# Mutations at the interface between a minibinder and a collagen-like protein

An asparagine in one strand of the target, a collagen-like protein from Bacillales, offered hydrogen-bonding groups on both its backbone and its side chain. A 93-residue minibinder modelled against this site was mutated in successive rounds. All structures and effects on binding are estimates from structure prediction, and none was measured.

Target sequence: MNYYNSHSNRGCNKCNSHTCSCKIKCEVPRVSIGPFRASESAGSTSTTTATCGLCEYGYIYNLTPQTVAIEADVLFDSNGIITPGITHTPGASQITVINPGDYEVTFSVSGTEPNQFGLFINGLPVAGTIYGSGAGTQQNNGQAIISIAANDVLTLRNHSSAAAVGLASVIGGTQANVNASIVIKMLNRNG

Starting binder sequence: SNVVEFTGTVRIGNKIYEFPVRLEMPEEVSEEDVRLMQRLIQQHPPQFHIEEPNVTVKIEVRSFRTGDWWVVRVEVIRDGEVLLRSDKGVPLN

Co-folded model of the target and the binder:
């Protein structure tokens, strides 16, 4: 176990107040792990073809409180693990899927009211993805296999509920809980 | 305090590695927002898994604002390319 420290003592003082990117002070900002044989990477000309079973996947979720209006999309503040072909900006509703294919998509919503949620591609409903929960505080889980074209935009919508749906934090315990989530996994590449 | 601290993990093959992080946040990020970020990221720390053994990766951590959100981003980088990414956002007050 080897950690390389390449931190900077500079604080972020160059961000503008609304659209900023700060340099990070990190005491252990780089990890060099395992004997990746430097001779292979330094002098190797060998060609490696990696076959990826599930090449694209992402876990996109929300931890902070939110109220989702009728026919509004859920905002997600976090990305767990996400590959480059699945993009999502924290705080946004939109998940962009770069590579076309068949994808398994699952979602979970811990709403405080009875609700219906569905998956939408480019603002249009995906057939067979409206799932309901008949009681507040009852988990609404859905899943589907969806054909996605290049650069399609996926959202999770409070679709056809009778009211706005609250997403609460710290429910039933002491930890901030995931109150909405999507897992997306590529099954086949179609392009 | 204007600091966010956490420890993430990377599993490479069958070996698990920890990486501690200490971030100084910009002065314009409120103490309340820093405390919220600290709590969320410590309760839900970044955890990565790379099945291929014997690889060397770089962990990069940065913070930035996007719209009304403050984000801490952790990336696993191999040979200059981002392999994996994890983000935490908090709404700005």
């Amino acid at each position: 176990m080897n950690y390389y420290n390449s931190h900077s003592n500079r604080g972020c003082n160059k961000c503008n107040s609304h659209t900023c990117s700060c340099k990070i002070k990190c005491e252990v900002p780089r990890v060099s792990i395992g004997p990746f044989r430097a001779s292979e990477s330094a002098g190797s000309t060998s060609t490696t073809t990696a076959t990826c079973g599930l090449c694209e996947y992402g876990y996109i979720y929300n931890l902070t409180p939110q109220t989702v209006a009728i026919e509004a999309d859920v905002l997600f503040d976090s990305n767990g693990i996400i590959t480059p072909g699945i993009t999502h900006t924290p705080g946004a509703s939109q998940i962009t899927v770069i590579n076309p294919g068949d994808y398994e998509v699952t979602f979970s919503v811990s709403g405080t009211e009875p609700n219906q949620f569905g998956l939408f591609i480019n603002g249009l409903p995906v057939a067979g993805t409206i799932y309901g929960s008949g009681a507040g505080t009852q988990q609404n889980n859905g899943q589907a296999i969806i054909s996605i074209a290049a650069n399609d935009v996926l959202t999770l919508r409070n679709h056809s509920s009778a009211a706005a749906v609250g997403l609460a934090s710290v429910i039933g315990g002491t930890q901030a809980n995931v109150n909405a989530s999507i897992v997306i996994k590529m099954l086949n590449r179609n392009g | 305090s204007n600091v966010v601290e956490f420890t993430g993990t990377v599993r490479i093959g069958n070996k698990i590695y920890e990486f501690p992080v200490r971030l100084e946040m910009p002065e314009e990020v409120s103490e309340e927002d820093v405390r919220l970020m600290q709590r969320l990221i410590q309760q839900h720390p970044p955890q990565f898994h790379i099945e291929e053994p014997n690889v060397t990766v770089k962990i990069e951590v940065r913070s930035f604002r996007t719209g009304d959100w403050w984000v801490v981003r952790v990336e696993v980088i191999r040979d200059g390319e981002v392999l994996l990414r994890s983000d935490k956002g908090v709404p700005l007050n």

In the starting model, binder Arg85, Asp87 and Gly89 in strand 6 formed backbone hydrogen bonds with target Ile82, Asn79 and Asp77, respectively. Helix 1 lay against target Leu63 and Gln175, and strand 4 reached from target Cys20 to Val31. All mutations below were made in the binder.

## Strand 4 and the strand 6 pairing

In round 1, Lys58Glu tended to improve predicted binding. Lys58, in strand 4, had made no stable target contact, whereas the glutamate rested against target Arg30 and formed a salt bridge with it. Replacing a positive charge with a negative one near an arginine probably explained the gain. The binder also repositioned, so some starting contacts no longer applied. The mutation was carried forward.

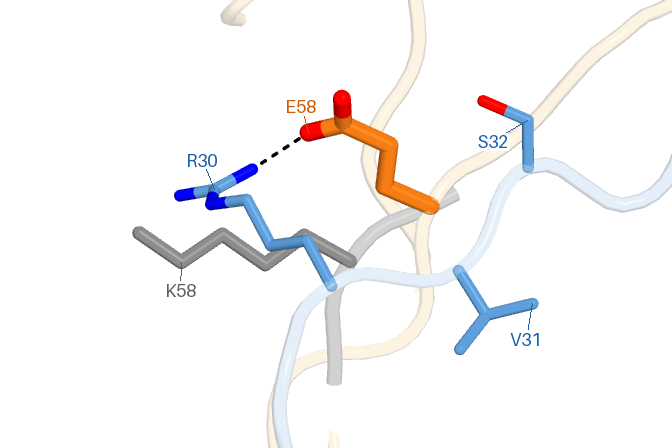
Lys58Glu with target Arg30, Val31 and Ser32, with the old side chain gray, the new one orange and target residues blue, as in all close-ups. Only one of the repeated predictions is pictured each time, with dashes for its possible hydrogen bonds; some don't hold up in repeat predictions, and the text doesn't count them.

Round 2 assessed Arg39Ser, Arg73Glu and Asp87Glu together, and the binder was predicted to underperform the best design so far by a wide margin. Position 39, in helix 1, lacked stable target contacts in both forms, and position 73, in strand 5, lost a faint contact with target Pro90. Glu87 retained the hydrogen bonds to target Asn79 and the contact with Pro90, but no longer nestled against Asn79. The longer side chain may have fitted less well, although no mutation could be blamed individually. The set was discarded.

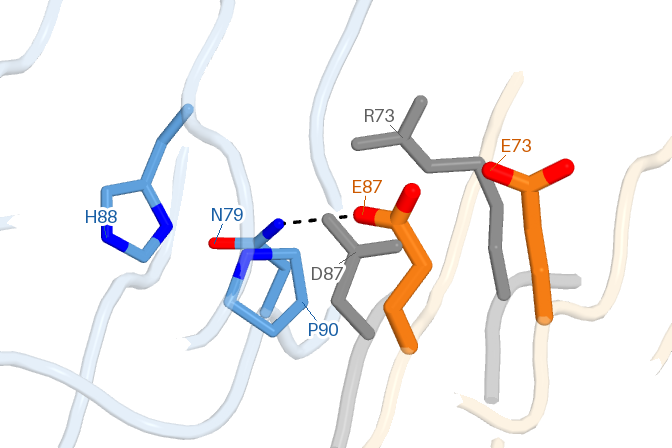
Asp87Glu and Arg73Glu with target Asn79, His88 and Pro90.

In round 3, the model suggested that Phe64Tyr left affinity lower than before. Phe64, in strand 4, had no stable target contact at this stage, and the tyrosine only grazed target Pro90. The binder shifted, bringing its Val82 against target Pro84. These contacts did not explain the loss, and phenylalanine was retained.

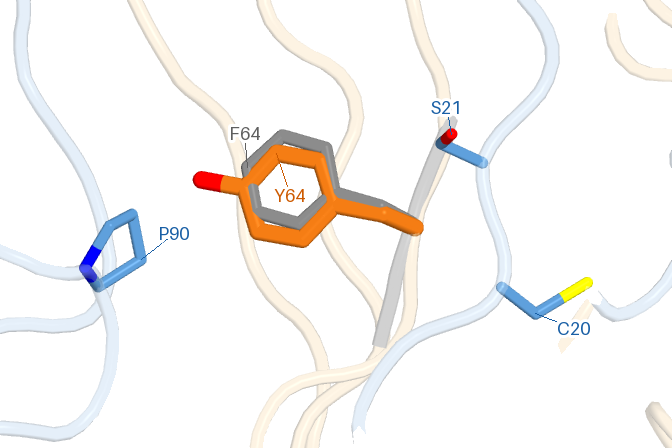
Phe64Tyr with target Cys20, Ser21 and Pro90, with the old binder superimposed on the new pose.

The predicted verdict on round 4, which combined Glu24Tyr, Val29Arg and Arg65His, was greatly reduced binding. The original residues, in strand 2, a loop and strand 4, respectively, had made no persistent target contacts. The variant could not be placed reliably on the target, leaving its contacts and the cause of the loss unknown. It was dropped.

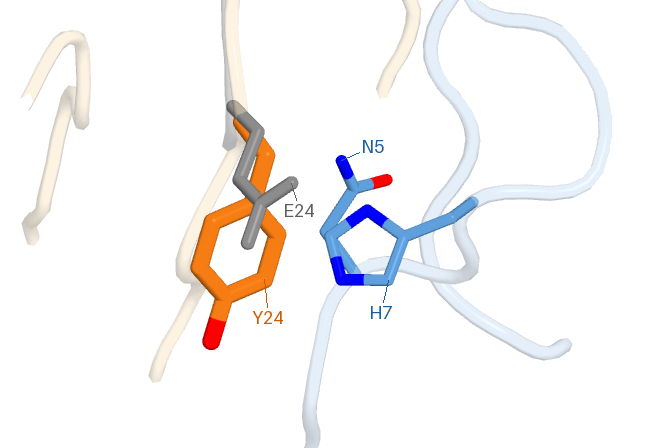
Glu24Tyr with target Asn5 and His7, with the variant superimposed on the earlier design's pose.

After Leu84Gln in round 5, the binder showed parity in predicted affinity with the best design so far. Leu84, in strand 6, had lain against target Tyr57 and Ile81. In a shifted pose, the glutamine kept the Ile81 contact and hydrogen-bonded to Tyr57. Exchanging a hydrophobic contact for a polar one appeared to be an even trade, and the mutation was not adopted in this round.

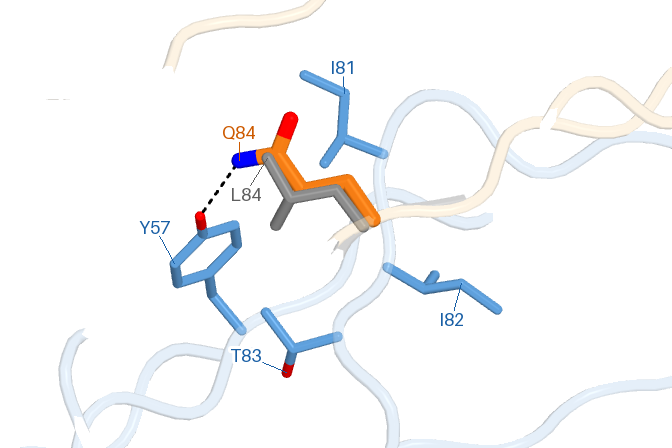
Leu84Gln with target Tyr57, Ile81, Ile82 and Thr83.

Round 6 combined Leu23Val, Glu58Arg and Val61Ile, which severely impaired predicted binding. Position 23, in strand 2, had no stable target contact before or after. As the binder moved, Ile61 in strand 4 gained a contact with target Val31, and binder Arg62 met target Ile24. Arg58, however, replaced the salt bridge with a positive charge close to target Arg30. Repulsion was a plausible cause, consistent with round 1, although this mutation was not tested alone. Glu58 stayed, and all three changes were rejected.

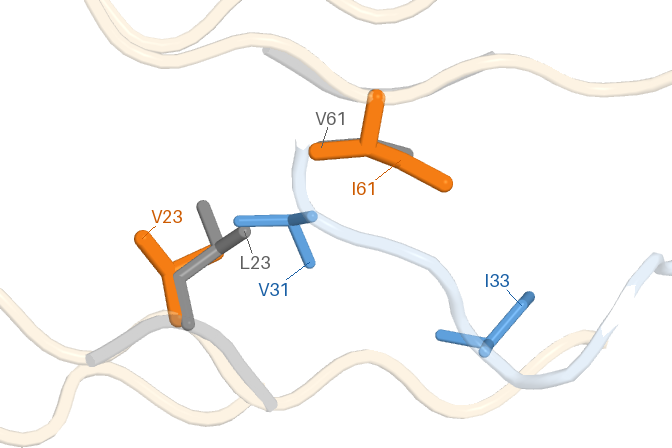
Val61Ile and Leu23Val with target Val31 and Ile33, with the old binder superimposed on the new pose.

## The central strands and their neighbours

In round 7, Trp70Gln, Arg73Ser and Leu84Gln together tended to worsen predicted binding sharply. In strand 5, Trp70 had lacked a stable target contact and Arg73 had only brushed target Pro90, while Leu84 had touched target Tyr57 and Ile81. No dependable placement emerged for the variant, so its contacts could not be read. Since Leu84Gln alone had been neutral, the loss presumably involved the other mutations or the combination. The set was discarded.

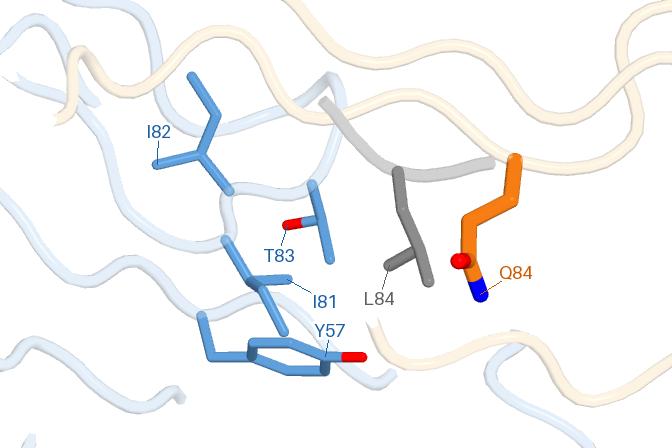
Leu84Gln with target Tyr57, Ile81, Ile82 and Thr83, with the variant superimposed on the earlier design's pose.

Round 8 assessed Arg62Glu, and the binder was predicted to underperform the best design so far. Arg62, in strand 4, had no lasting target contact, whereas the glutamate formed a salt bridge with target Lys23 in an altered pose. The contacts did not account for the loss, and a new charge pair was evidently no guarantee of a better design. Arginine was retained.

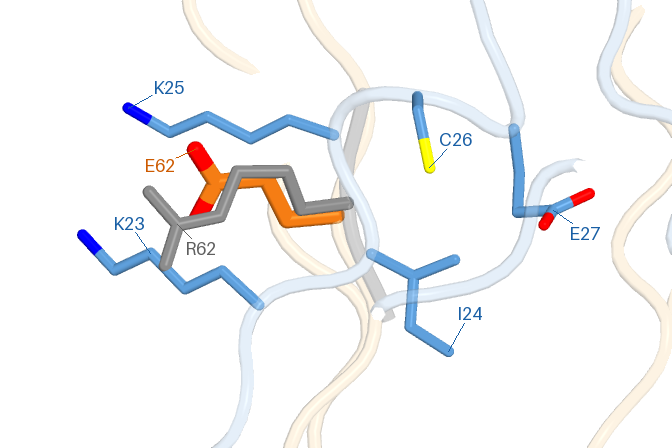
Arg62Glu with target Lys23, Ile24, Lys25, Cys26 and Glu27.

In round 9, the model suggested that Gln47Glu lowered affinity. Both side chains, in strand 3, made only marginal contact with target Ile81. The mutation added a negative charge at nearly constant size and the binder shifted, but the contacts offered no clear explanation. It was not kept.

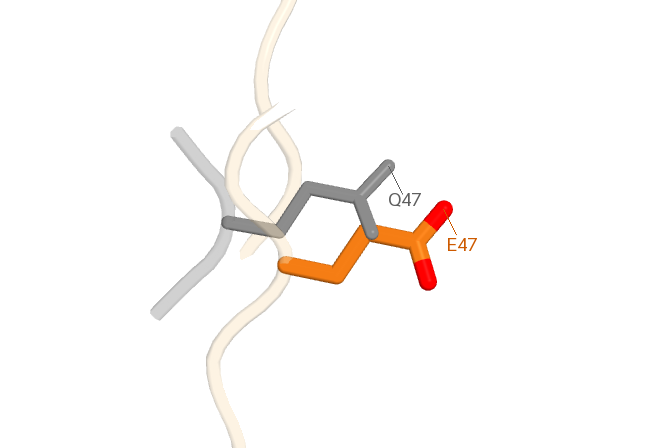
Gln47Glu, with no target residue close enough to be drawn.

The predicted verdict on round 10, which combined Asn14Ser, Arg73Ser and Leu84Gln, was improved binding. Loop position 14 had no stable target contact in either form, and Ser73 gave up the light contact with target Pro90. Gln84 again hydrogen-bonded to target Tyr57 while touching Ile81. The binder settled differently, and its Arg85 gained a hydrogen bond to the backbone of target His88. That bond may have contributed, but no single mutation could be credited. All three were carried forward.

Two of these mutations had also appeared in round 7, which cast suspicion on Trp70Gln there, perhaps through an effect on the binder's fold. The comparison was imperfect because Asn14Ser also differed.

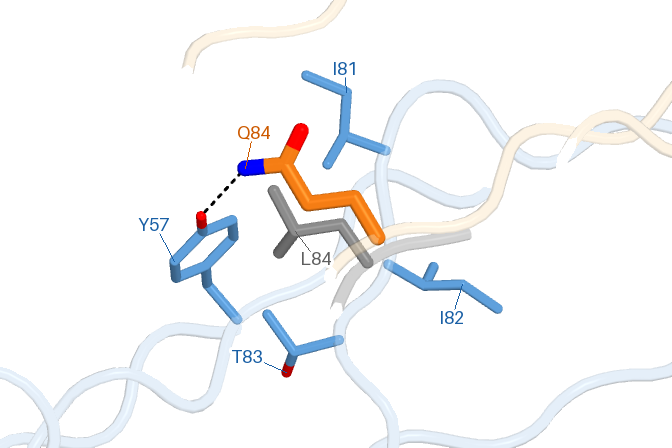
Leu84Gln with target Tyr57, Ile81, Ile82 and Thr83.

After Arg85Leu in round 11, the binder showed a large loss in predicted affinity relative to the new best design. Leucine preserved this strand 6 position's backbone pairing and side-chain contact with target Ile82, but could not hydrogen-bond to the His88 backbone. In the shifted pose, binder Ser86 also lost its bond to the backbone of target Gly80, while binder Val82 met target Pro84. The arginine's long polar side chain therefore seemed to steady this part of the interface, and it was retained.

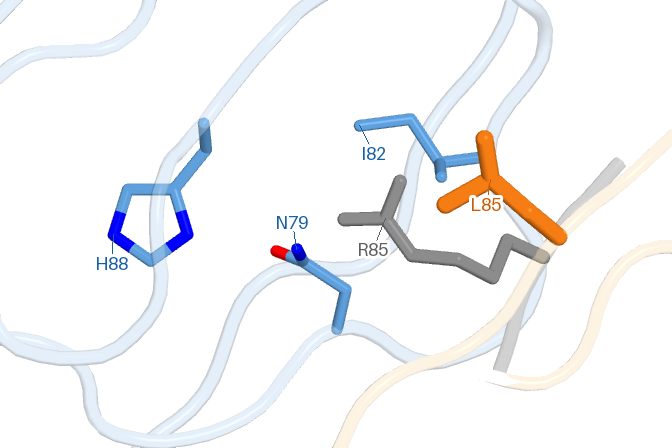
Arg85Leu with target Asn79, Ile82 and His88.

## Strand 4, helix 1 and the outer strands

Round 12 revisited Arg62Glu, which this time did not move predicted binding. The pose changed, but neither residue held a stable target contact, and the Lys23 salt bridge of round 8 was absent. The same mutation thus behaved differently in a different background, without helping in either. It was not adopted.

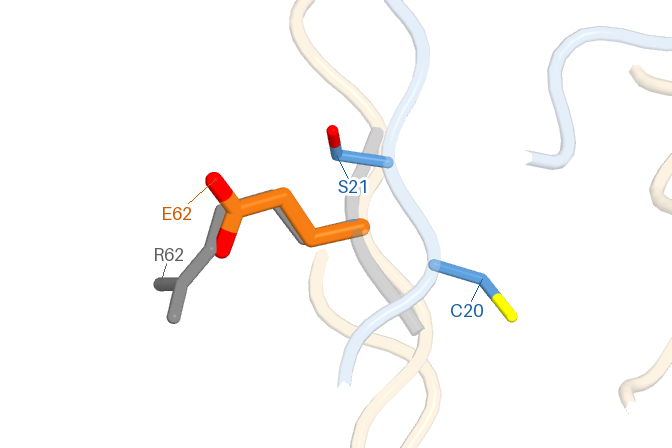
Arg62Glu with target Cys20 and Ser21, with the old binder superimposed on the new pose.

In round 13, Val34Ala tended to leave predicted binding alone. Neither side chain, in helix 1, engaged the target consistently, yet the interface rearranged. Binder Val10, Ile12 and Tyr17 left target Ile33, the latter two met target Val28, and binder Glu58 touched target Lys25. One hydrophobic patch may have substituted for another. Valine was retained.

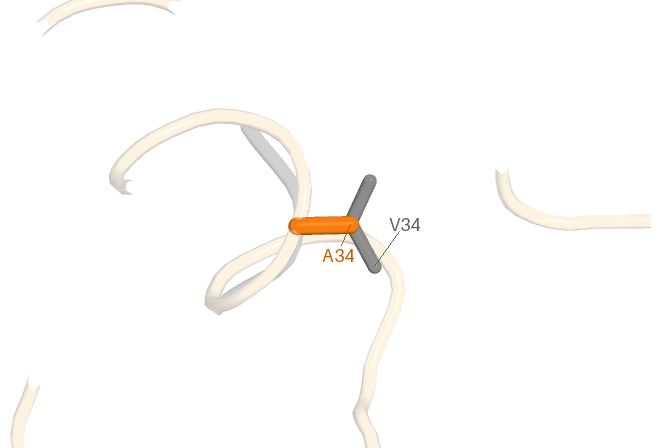
Val34Ala, with the old binder superimposed on the new pose and no target residue close enough to be drawn.

Round 14 reassessed Phe64Tyr, and the binder was predicted to perform like the best design so far. Phe64 had skimmed target Ile24, whereas the tyrosine lay against target Lys23. As in round 3, the added hydroxyl found no stable hydrogen-bond partner on the target. The mutation was not kept.

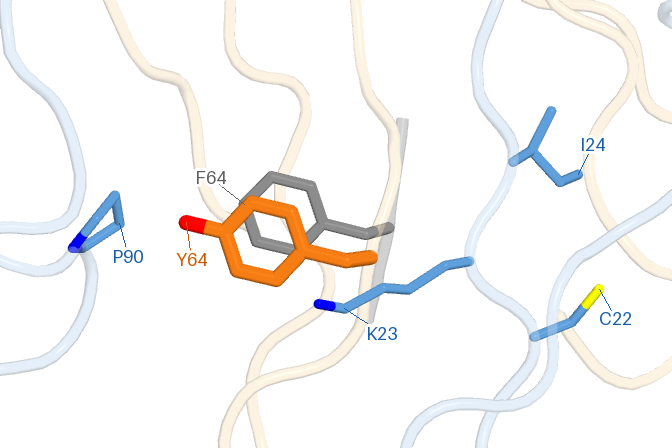
Phe64Tyr with target Cys22, Lys23, Ile24 and Pro90.

In round 15, the model suggested that Ile16Val, Phe48Val and Asp79Asn left affinity far lower than before. Val16, in strand 2, gained a faint contact with target Tyr3, position 48 in strand 3 lost one with target Ile81, and binder loop position 79 remained without a stable partner. As the binder moved, its Val10 and Phe19 left target Ile33 and its Tyr17 left Gly34. Binder Ile12 and Tyr17 met target Val28, and binder Glu60 met target Lys23. A similar rearrangement had been neutral in round 13, so it was an incomplete explanation. The smaller side chains may have loosened the binder's own packing, but none was tested alone. The set was rejected.

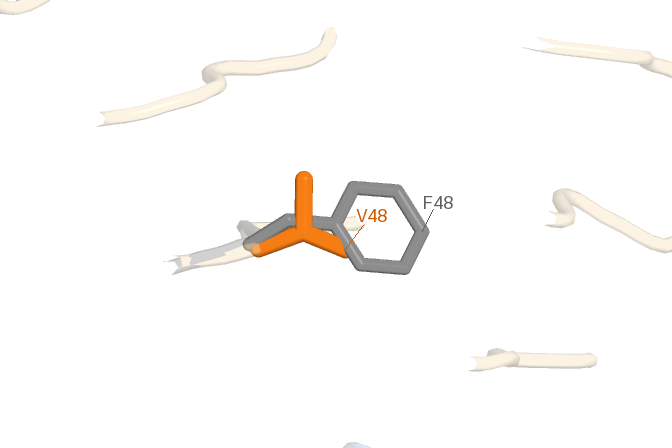
Phe48Val, with the old binder superimposed on the new pose and no target residue close enough to be drawn.

## The whole interface

The best design overall came from round 10 and carried Asn14Ser, Lys58Glu, Arg73Ser and Leu84Gln. It was predicted to bind far better than the starting design, with a confidently modelled interface.

Final binder sequence: SNVVEFTGTVRIGSKIYEFPVRLEMPEEVSEEDVRLMQRLIQQHPPQFHIEEPNVTVEIEVRSFRTGDWWVVSVEVIRDGEVLQRSDKGVPLN

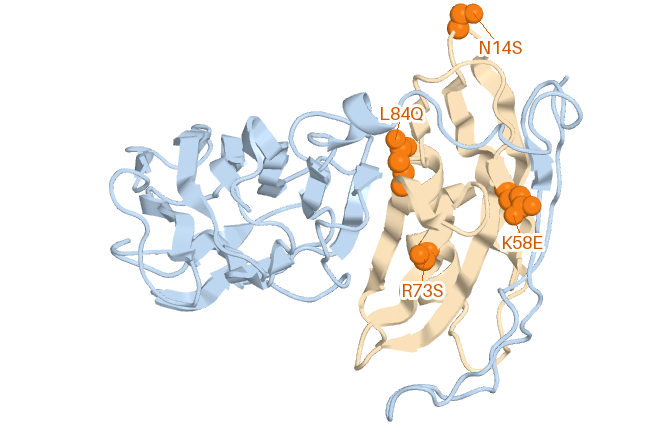
The final complex, with the target pale blue, the binder pale orange and side chains that differ from the start shown as orange spheres.

The predictions favored a binder that paired backbones with two target segments: strand 4 with Val31 and Ile33, and strand 6 with Asp77, Asn79 and Ile82. The clearest side-chain preferences were glutamate at binder position 58, opposite target Arg30, and arginine at 85, reaching the target His88 backbone. Position 84 accepted leucine or glutamine beside target Tyr57 and Ile81. Short polar residues at 86 and 87 bonded to target Asn79 and Gly80, although neither was varied alone.

Hydrophobic side chains completed the modelled interface. Binder Val10, Ile12, Tyr17, Phe19, Val57 and Ile59 surrounded target Ile33, Leu40 covered target Leu63, and Val71 met target Pro90.

The predictions argued against a positive charge at binder position 58 or leucine at 85 and, less strongly, against glutamate at 47. Glutamate at 62 and tyrosine at 64 offered no benefit despite sometimes adding contacts. Combinations that replaced Trp70, Phe48 or Asp87 fared poorly, so the predictions tentatively favored keeping those residues as well.